Interviewer: The starting design is a 73-residue minibinder against a PilZ domain-containing protein from Sphingomonas.

The binder's sequence is: MSEAELLLIKFLLHVGQHPDDIEEARRLVRRLIRLEPGKAVYREFRAAMDRNPPPEALRPAVYRVFERARAAQ

The target's sequence is: MDTHSFGSDRATGGDDDHRHQQRVPIVMRARLRDRHSNKYDVRLLDLSVTGFRAEAHYSLDAGQIVWLAIPGMQGLEATIAWRHGLEIGCSFRQPLYPPVLEHIVKTLGH

Predicted complex (target, then binder):
């Protein structure tokens, strides 16, 4: 079963050129929450079925669990996979259903 | 962006991430119906949940309704 990334990825770990993990640019204000209910205003930069990138002006580190909230939304659990300067990359605990991601992008990403 | 558009996203994500919490899913659908009572798809979501599915059945039931509504547009 090919389950190491969602979509059509069966190749040799061939997450090459983003073909099977499409990131969608979606620049907007969002909020992260941590396990202790601290809230962090961030700038969401893009979104995919497996995760998101955000700009955060806080001491958030790889390995931390956060919940992504877009205004009016229930938080999506994610783990910070990496931090590069002010930019963080986060992986969802459970990948998004692709048609739901498409709807989110269509609704929010104009 | 309307409150209903955000609420629909919240509902779909909740069902995907927390299908064991059907009561929250019901609450979200009730709000959707109040905001846009003419949207048949919201009543179909409610009907799926009114069957009181176990958690493993909630996600596919709701997503099937969502997919059908998308295809009709």
């Amino acid at each position: 079963m090919d389950t190491h990334s969602f979509g059509s990825d069966r190749a040799t770990g061939g997450d090459d050129d983003h073909r099977h993990q499409q990131r969608v640019p979606i620049v907007m204000r969002a909020r992260l929450r941590d396990r202790h209910s601290n809230k962090y205003d961030v700038r969401l930069l893009d979104l995919s079925v497996t995760g998101f990138r955000a700009e955060a002006h806080y001491s958030l580190d790889a390995g931390q669990i956060v919940w992504l909230a877009i205004p009016g939304m229930q938080g999506l659990e994610a783990t910070i996979a990496w931090r590069h300067g002010l930019e963080i990359g986060c992986s969802f605990r459970q990948p998004l259903y692709p048609p739901v991601l498409e709807h989110i992008v269509k609704t929010l990403g104009h | 962006m309307s409150e209903a558009e955000l609420l629909l996203i919240k509902f779909l994500l909740h069902v995907g991430q927390h299908p064991d919490d059907i009561e929250e899913a019901r609450r979200l659908v009730r709000r959707l119906i109040r905001l846009e009572p003419g949207k048949a798809v919201y009543r179909e979501f409610r009907a799926a949940m009114d069957r009181n599915p176990p958690p493993e059945a909630l996600r596919p039931a709701v997503y099937r309704v969502f997919e059908r509504a998308r295809a009709a547009q």

How do they sit together?

Designer: All structures and outcomes here are computed predictions, with nothing measured in a lab. The binder uses helices 1 and 4. On helix 1, Ile9, Leu12 and Leu13 cover a largely hydrophobic target patch of Met73, Leu76, Val100, Ile104, Thr107 and Leu108, while Gln17 hydrogen-bonds to the backbone of target Gln94. On helix 4, Tyr63 and Phe66 lie across target Tyr97, Pro99, Val100 and His103. Binder Glu67 hydrogen-bonds to that tyrosine, and binder Arg70 forms a salt bridge with target Glu102. Each variant is compared with the working design, meaning the best so far.

Interviewer: What happens with Q17F and Y63F?

Designer: Predicted binding is weaker. Phenylalanine cannot make the side-chain hydrogen bond that binder Gln17 offers target Gln94, and Y63F removes a hydroxyl from the ring against target Tyr97 and Val100. Either loss could matter, but the variant has no reliable placement to examine.

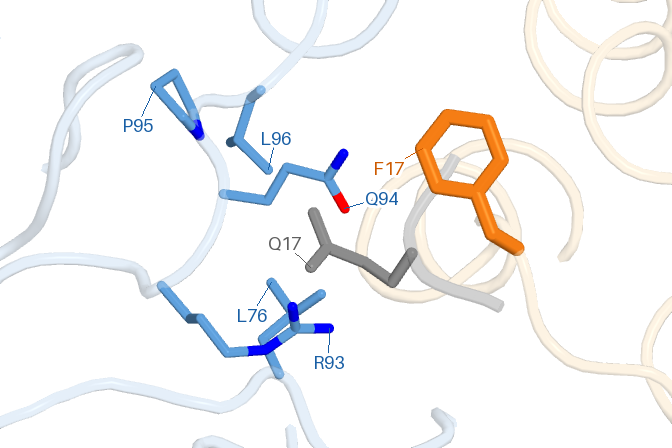
Q17F overlaid on the earlier pose near target Leu76 and Gln94, with the old side chain gray, the new one orange and target residues blue. In every panel, a dashed line is a polar contact in that particular model; the text counts only contacts that most of the models share.

Interviewer: And I9K with K10H, on helix 1?

Designer: They are predicted to destabilize the complex severely. Binder Ile9 normally nestles among target Met73, Ile104, Thr107 and Leu108, with binder Lys10 also against Met73. Burying a charge at position 9 is a plausible cause, though the new arrangement is uncertain and the edits cannot be separated.

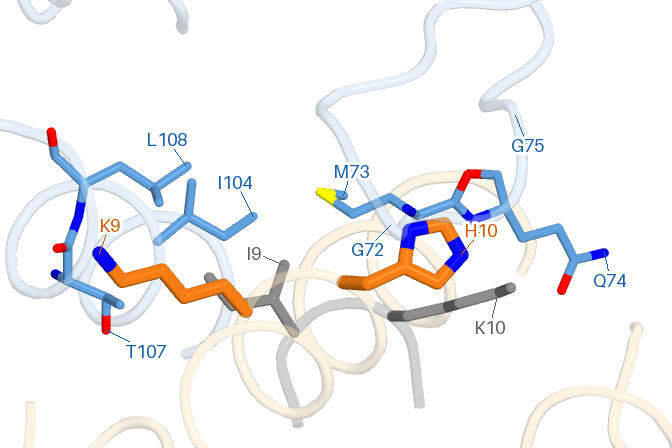
I9K and K10H overlaid on the earlier pose, near target Met73, Ile104 and Leu108.

Interviewer: How about L6Y with G16S?

Designer: That variant comes out far behind in the prediction. On helix 1, Leu6 rests against target Pro71 and Gly16 just grazes target Gln94. Both replacements add bulk and a hydroxyl, so crowding is possible, but there is no dependable structure to confirm it.

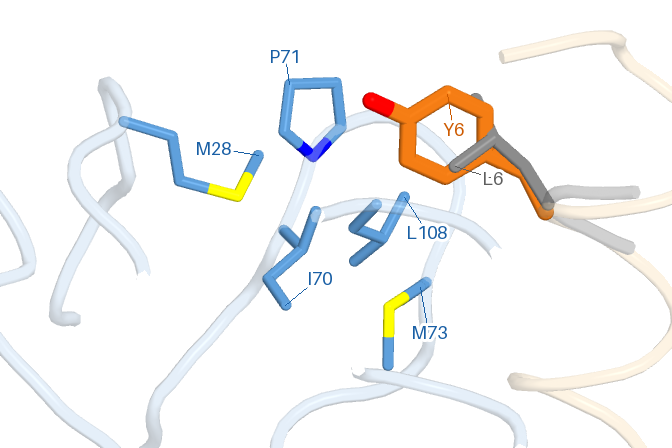
L6Y overlaid on the earlier pose, near target Ile70, Pro71 and Met73.

Interviewer: What does L8F do?

Designer: It is expected to enhance affinity greatly. Leu8, on helix 1, hardly reaches target His103, whereas phenylalanine settles against it. The larger, flat side chain probably gives the histidine ring a better surface to rest on. This variant becomes the working design.

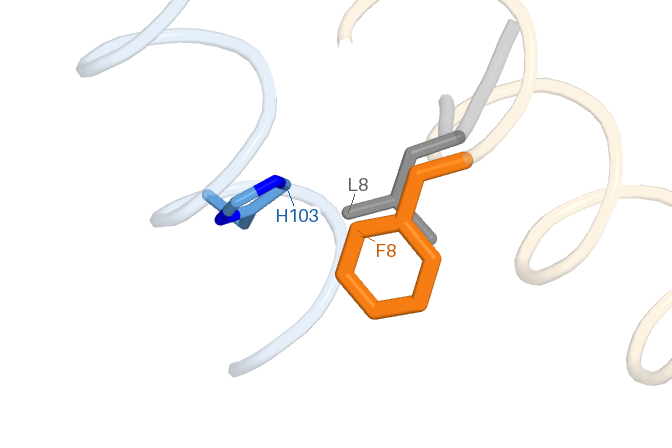
L8F beside target His103.

Interviewer: And L12M, one turn along that helix?

Designer: Predicted binding is much weaker. Binder Leu12 sits against target Val100, and with methionine the binder can no longer be placed with confidence. Both side chains are hydrophobic, so I infer that leucine's compact, branched shape matters here.

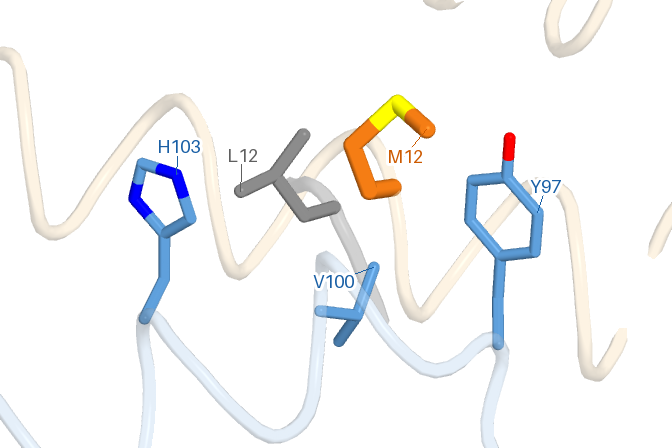
L12M with target Tyr97, Val100 and His103.

Interviewer: What about F8N with R70Y?

Designer: The pair is expected to reduce affinity. Binder Asn8 only brushes target His103. On helix 4, Tyr70 meets that histidine but gives up arginine's contact with target Pro99 and its salt bridge to Glu102. Binder Leu6 also leaves target Pro71. Losing the Phe8 ring probably contributes, given its earlier effect.

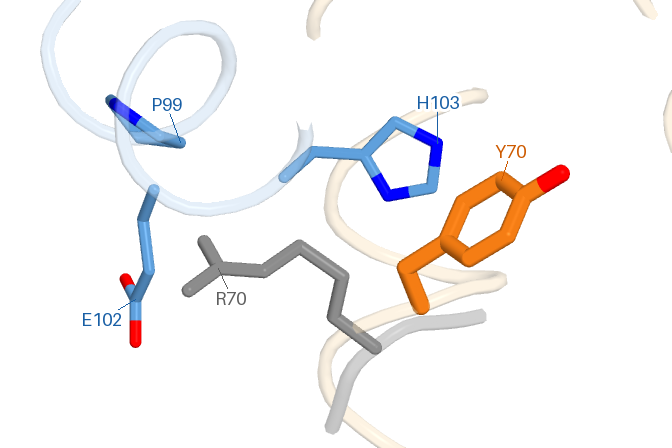
R70Y with target Pro99, Glu102 and His103.

Interviewer: And P60Q with R70I, both on helix 4?

Designer: Predicted binding is about the same, so the working design stays. Neither residue at binder position 60 has a consistent target contact. Ile70 loses the salt bridge and only skims target Pro99, while binder Glu5 slips off target Thr107. The bridge therefore seems dispensable, as exposed charge pairs often are.

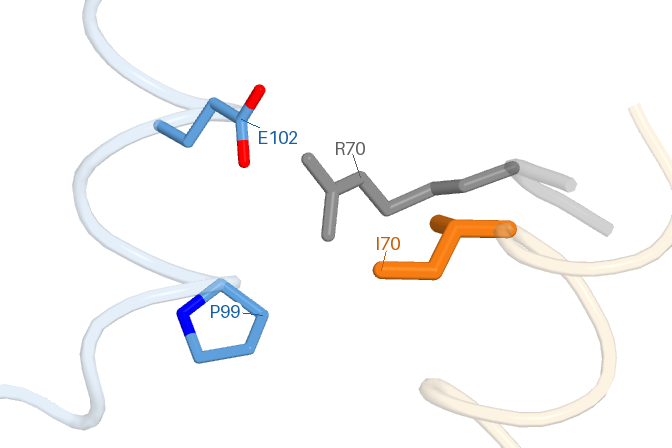
R70I with target Pro99 and Glu102.

Interviewer: How do H18D and F66Y fare?

Designer: They come out behind in the prediction. In a binder loop, Asp18 turns histidine's faint contacts into a hydrogen bond with target Gln74 and a salt bridge with Arg93. But binder Tyr66 keeps only target Pro99, losing Val100 and His103. The binder shifts, and helix 1 trades contacts, including the loss of Phe8 against His103. New polar bonds apparently need not compensate for disturbed packing.

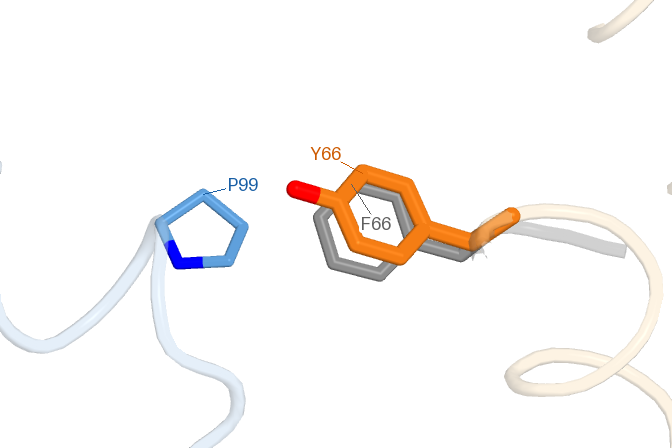
F66Y near target Pro99, with the old binder overlaid on the new pose.

Interviewer: What about F66M alone?

Designer: It is predicted to bind far more weakly. The binder's Phe66 ring spans target Pro99, Val100 and His103, and methionine yields no trustworthy arrangement. A flexible chain probably cannot replace a broad, nonpolar ring against this target helix.

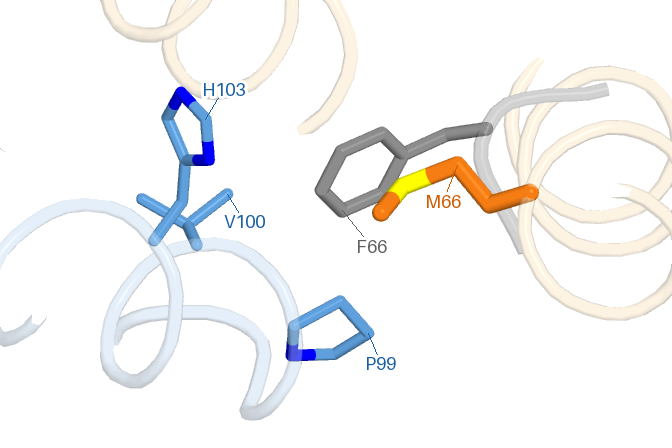
F66M with target Pro99, Val100 and His103.

Interviewer: What does K10R do?

Designer: Predicted binding is stronger, and the edit joins Phe8 in the working design. Lys10, on helix 1, has only glancing contact with target Gly72 and Gln74 in this background, while arginine lies against Met73. The charge is unchanged, so longer reach and a flat guanidinium group may explain the better fit to this loop.

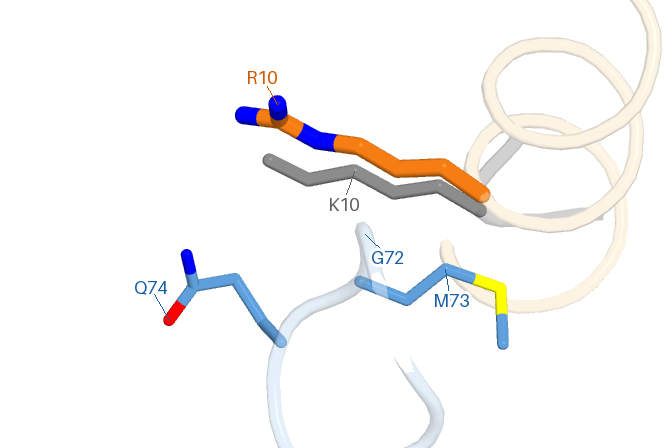
K10R with target Gly72, Met73 and Gln74.

Interviewer: And L13Y?

Designer: That edit is predicted to destabilize the complex. Binder Leu13 touches target Met73, Leu76 and Ile104, and tyrosine loses Ile104. The binder shifts, making some new contacts but pulling its Ile9 off target Ile104 and Thr107. The larger ring seems to change how helix 1 sits.

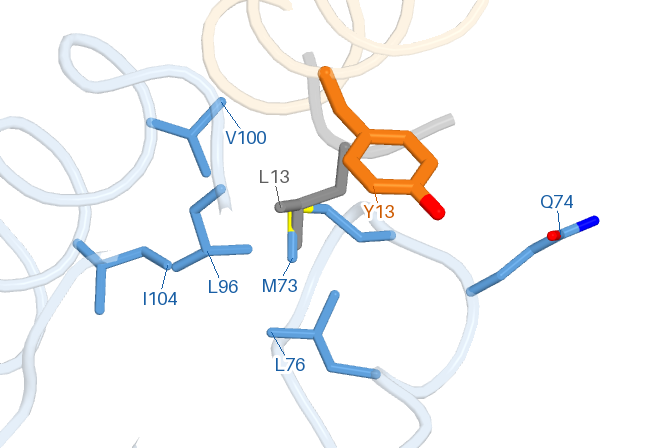
L13Y with target Met73, Leu76 and Ile104.

Interviewer: How about E5D?

Designer: Expected affinity hardly changes, and the edit is not kept. Early in helix 1, either acid makes only light contact with target Thr107, so shortening the side chain seems to cost little.

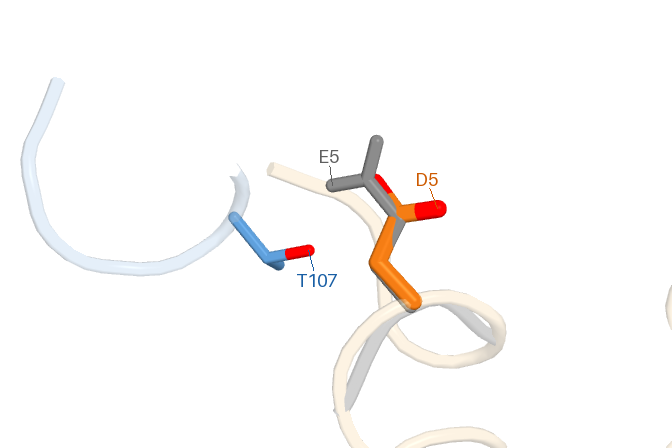
E5D near target Thr107, with the old binder overlaid on the new pose.

Interviewer: What happens with L13P and R70H?

Designer: They come out about level in the prediction, and neither is kept. Binder Pro13 retains target Leu76, exchanges Met73 and Ile104 for Val100, and makes a backbone hydrogen bond to Gln94. Binder His70 has no consistent partner. The binder moves, its Ile9 gaining contacts as its Met1 and Phe8 lose theirs. Proline usually strains a helix, so the rearrangement may be offsetting a cost.

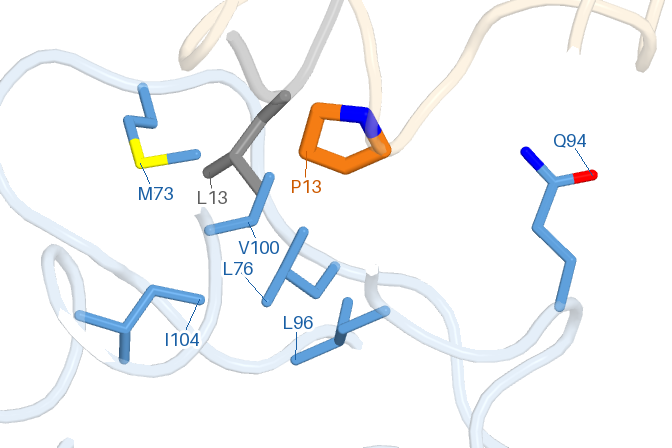
L13P with target Leu76, Gln94 and Val100.

Interviewer: And G16N with E67D?

Designer: This variant is predicted to bind more tightly, and both edits enter the working design. Where binder Gly16 scarcely meets target Gln94, asparagine hydrogen-bonds to the backbone of target Pro95 and Tyr97 and leans on Leu96. An amide suits a loop's exposed backbone groups. Binder Asp67 keeps the hydrogen bond to target Tyr97 but loses Pro99. Elsewhere, binder Arg59 gains target Gln94 and binder Tyr63 loses target Val100. The Asn16 bonds are suggestive, but neither edit is seen alone.

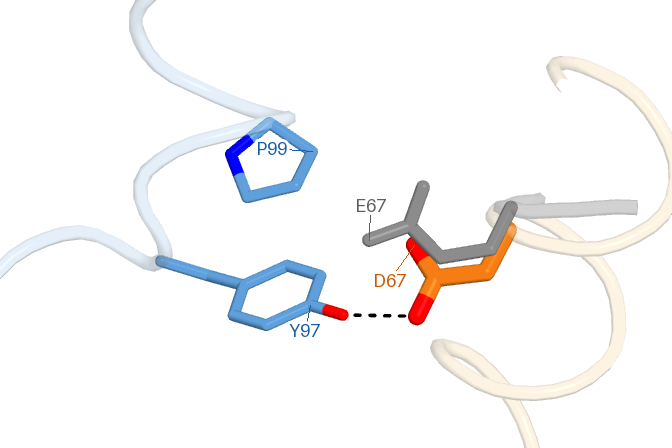
E67D with target Tyr97 and Pro99.

Interviewer: What about L6V with L13E?

Designer: They are expected to reduce affinity sharply, and no convincing placement emerges. In the working design, Leu6 only grazes target Pro71, while Leu13 lies against target Met73 and Ile104. I suspect the cost of putting a carboxylate among those nonpolar side chains.

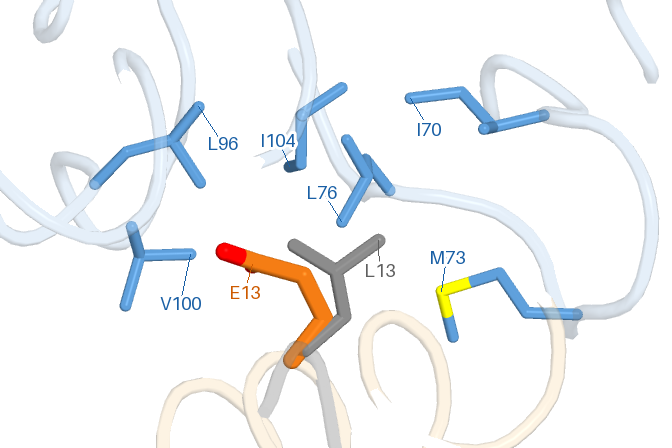
L13E overlaid on the earlier pose, near target Met73, Leu76 and Ile104.

Interviewer: And L13F?

Designer: Predicted binding is far weaker. Binder Phe13 keeps leucine's contacts with target Met73 and Ile104 and adds Ile70 and Leu76, so the contacts do not explain the result. With tyrosine also unfavorable, an aromatic ring may be too bulky here.

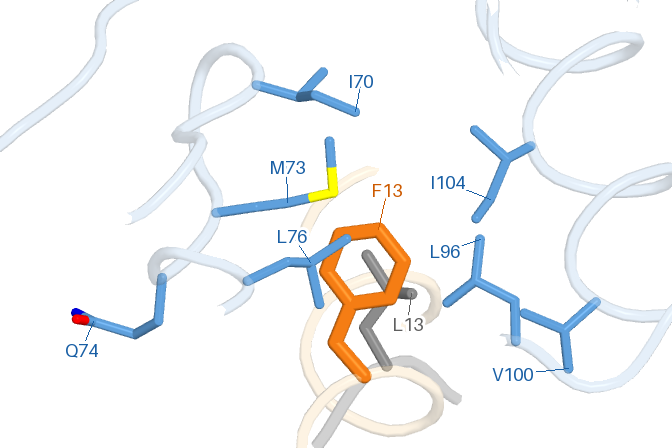
L13F with target Ile70, Met73, Leu76 and Ile104.

Interviewer: How does R59F fare, on helix 4?

Designer: It falls far behind in the prediction. Binder Arg59 touches and hydrogen-bonds to target Gln94. Phenylalanine meets Gln94, Pro95 and Tyr97, with a backbone hydrogen bond to Tyr97, but the binder shifts. Its Phe8 leaves target His103 and its Ile9 leaves target Ile104 and Thr107, both moving onto Pro99. The local gains probably come at the expense of helix 1.

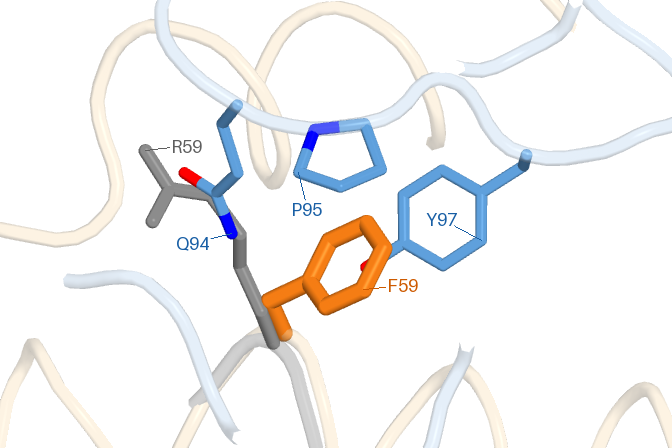
R59F near target Gln94, Pro95 and Tyr97, with the old binder overlaid on the new pose.

Interviewer: What does L6V do alone?

Designer: It leaves predicted binding essentially unchanged and is not kept. Binder Val6 rests on target Gly72 in place of leucine's faint contact with Pro71. This tolerance points to L13E as the main problem in the earlier pair.

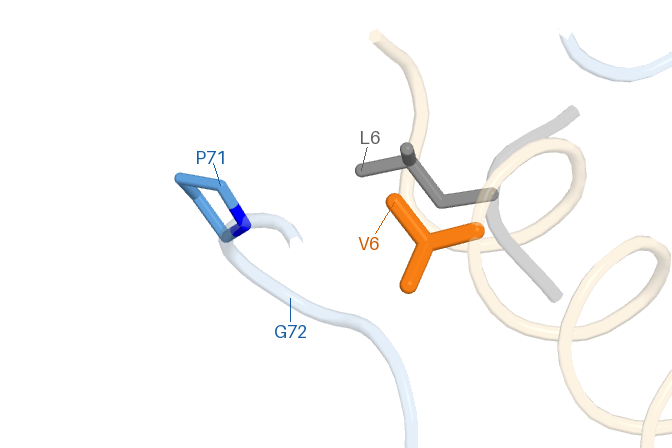
L6V with target Pro71 and Gly72.

Interviewer: And I9F?

Designer: It is predicted to destabilize the complex greatly. Binder Ile9 fits against target Ile104, Thr107 and Leu108, whereas phenylalanine meets His103 instead. Binder Phe8 and Leu12 lose that histidine, and binder Leu13 loses target Ile104. The ring apparently fits isoleucine's place poorly and displaces its neighbors.

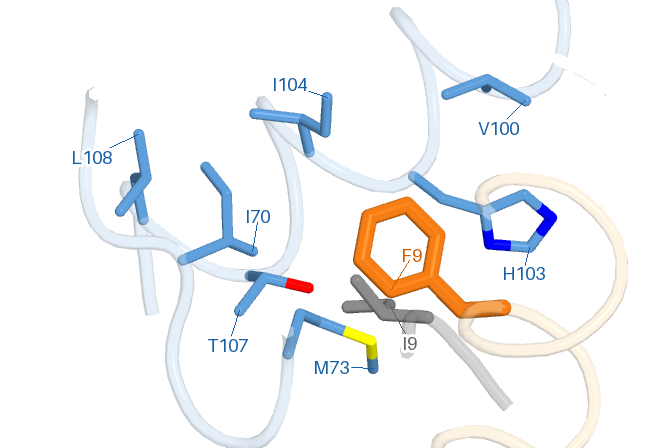
I9F with target His103, Ile104, Thr107 and Leu108.

Interviewer: Which design is best overall?

Designer: The one carrying L8F, K10R, G16N and E67D. It comes out far ahead of the start in the prediction, with a confidently modelled interface.

Its sequence is: MSEAELLFIRFLLHVNQHPDDIEEARRLVRRLIRLEPGKAVYREFRAAMDRNPPPEALRPAVYRVFDRARAAQ

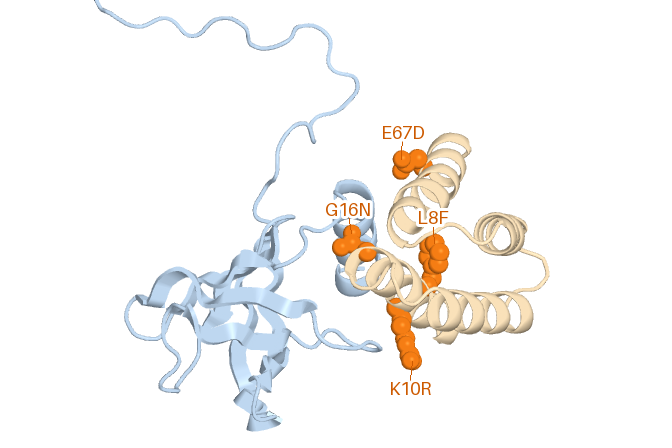
The final complex, with the target pale blue, the binder pale orange and side chains that differ from the start as orange spheres.

Interviewer: So what does this target want from a binder?

Designer: The predictions favor branched hydrophobic side chains along helix 1: Ile9 against target Ile104, Thr107 and Leu108, Leu12 against Val100 and His103, and Leu13 against Met73 and Ile104. They favor phenylalanine at binder positions 8 and 66, both meeting target His103, and arginine at 10, beside the target loop around Gly72. For the target's Gln94 to Tyr97 loop, they favor hydrogen-bonding partners in binder Asn16, Gln17, Arg59 and Asp67, although only Arg59 is varied alone. Binder positions 5 and 6 accept conservative edits, and the Arg70 salt bridge looks optional.

They disfavor aromatic rings at binder positions 9, 13 and 59, methionine at 12 or 66, and probably charge at 9 or 13. Extra contacts are no guarantee of stronger predicted binding, especially when they pull helix 1 out of its fit on the hydrophobic patch.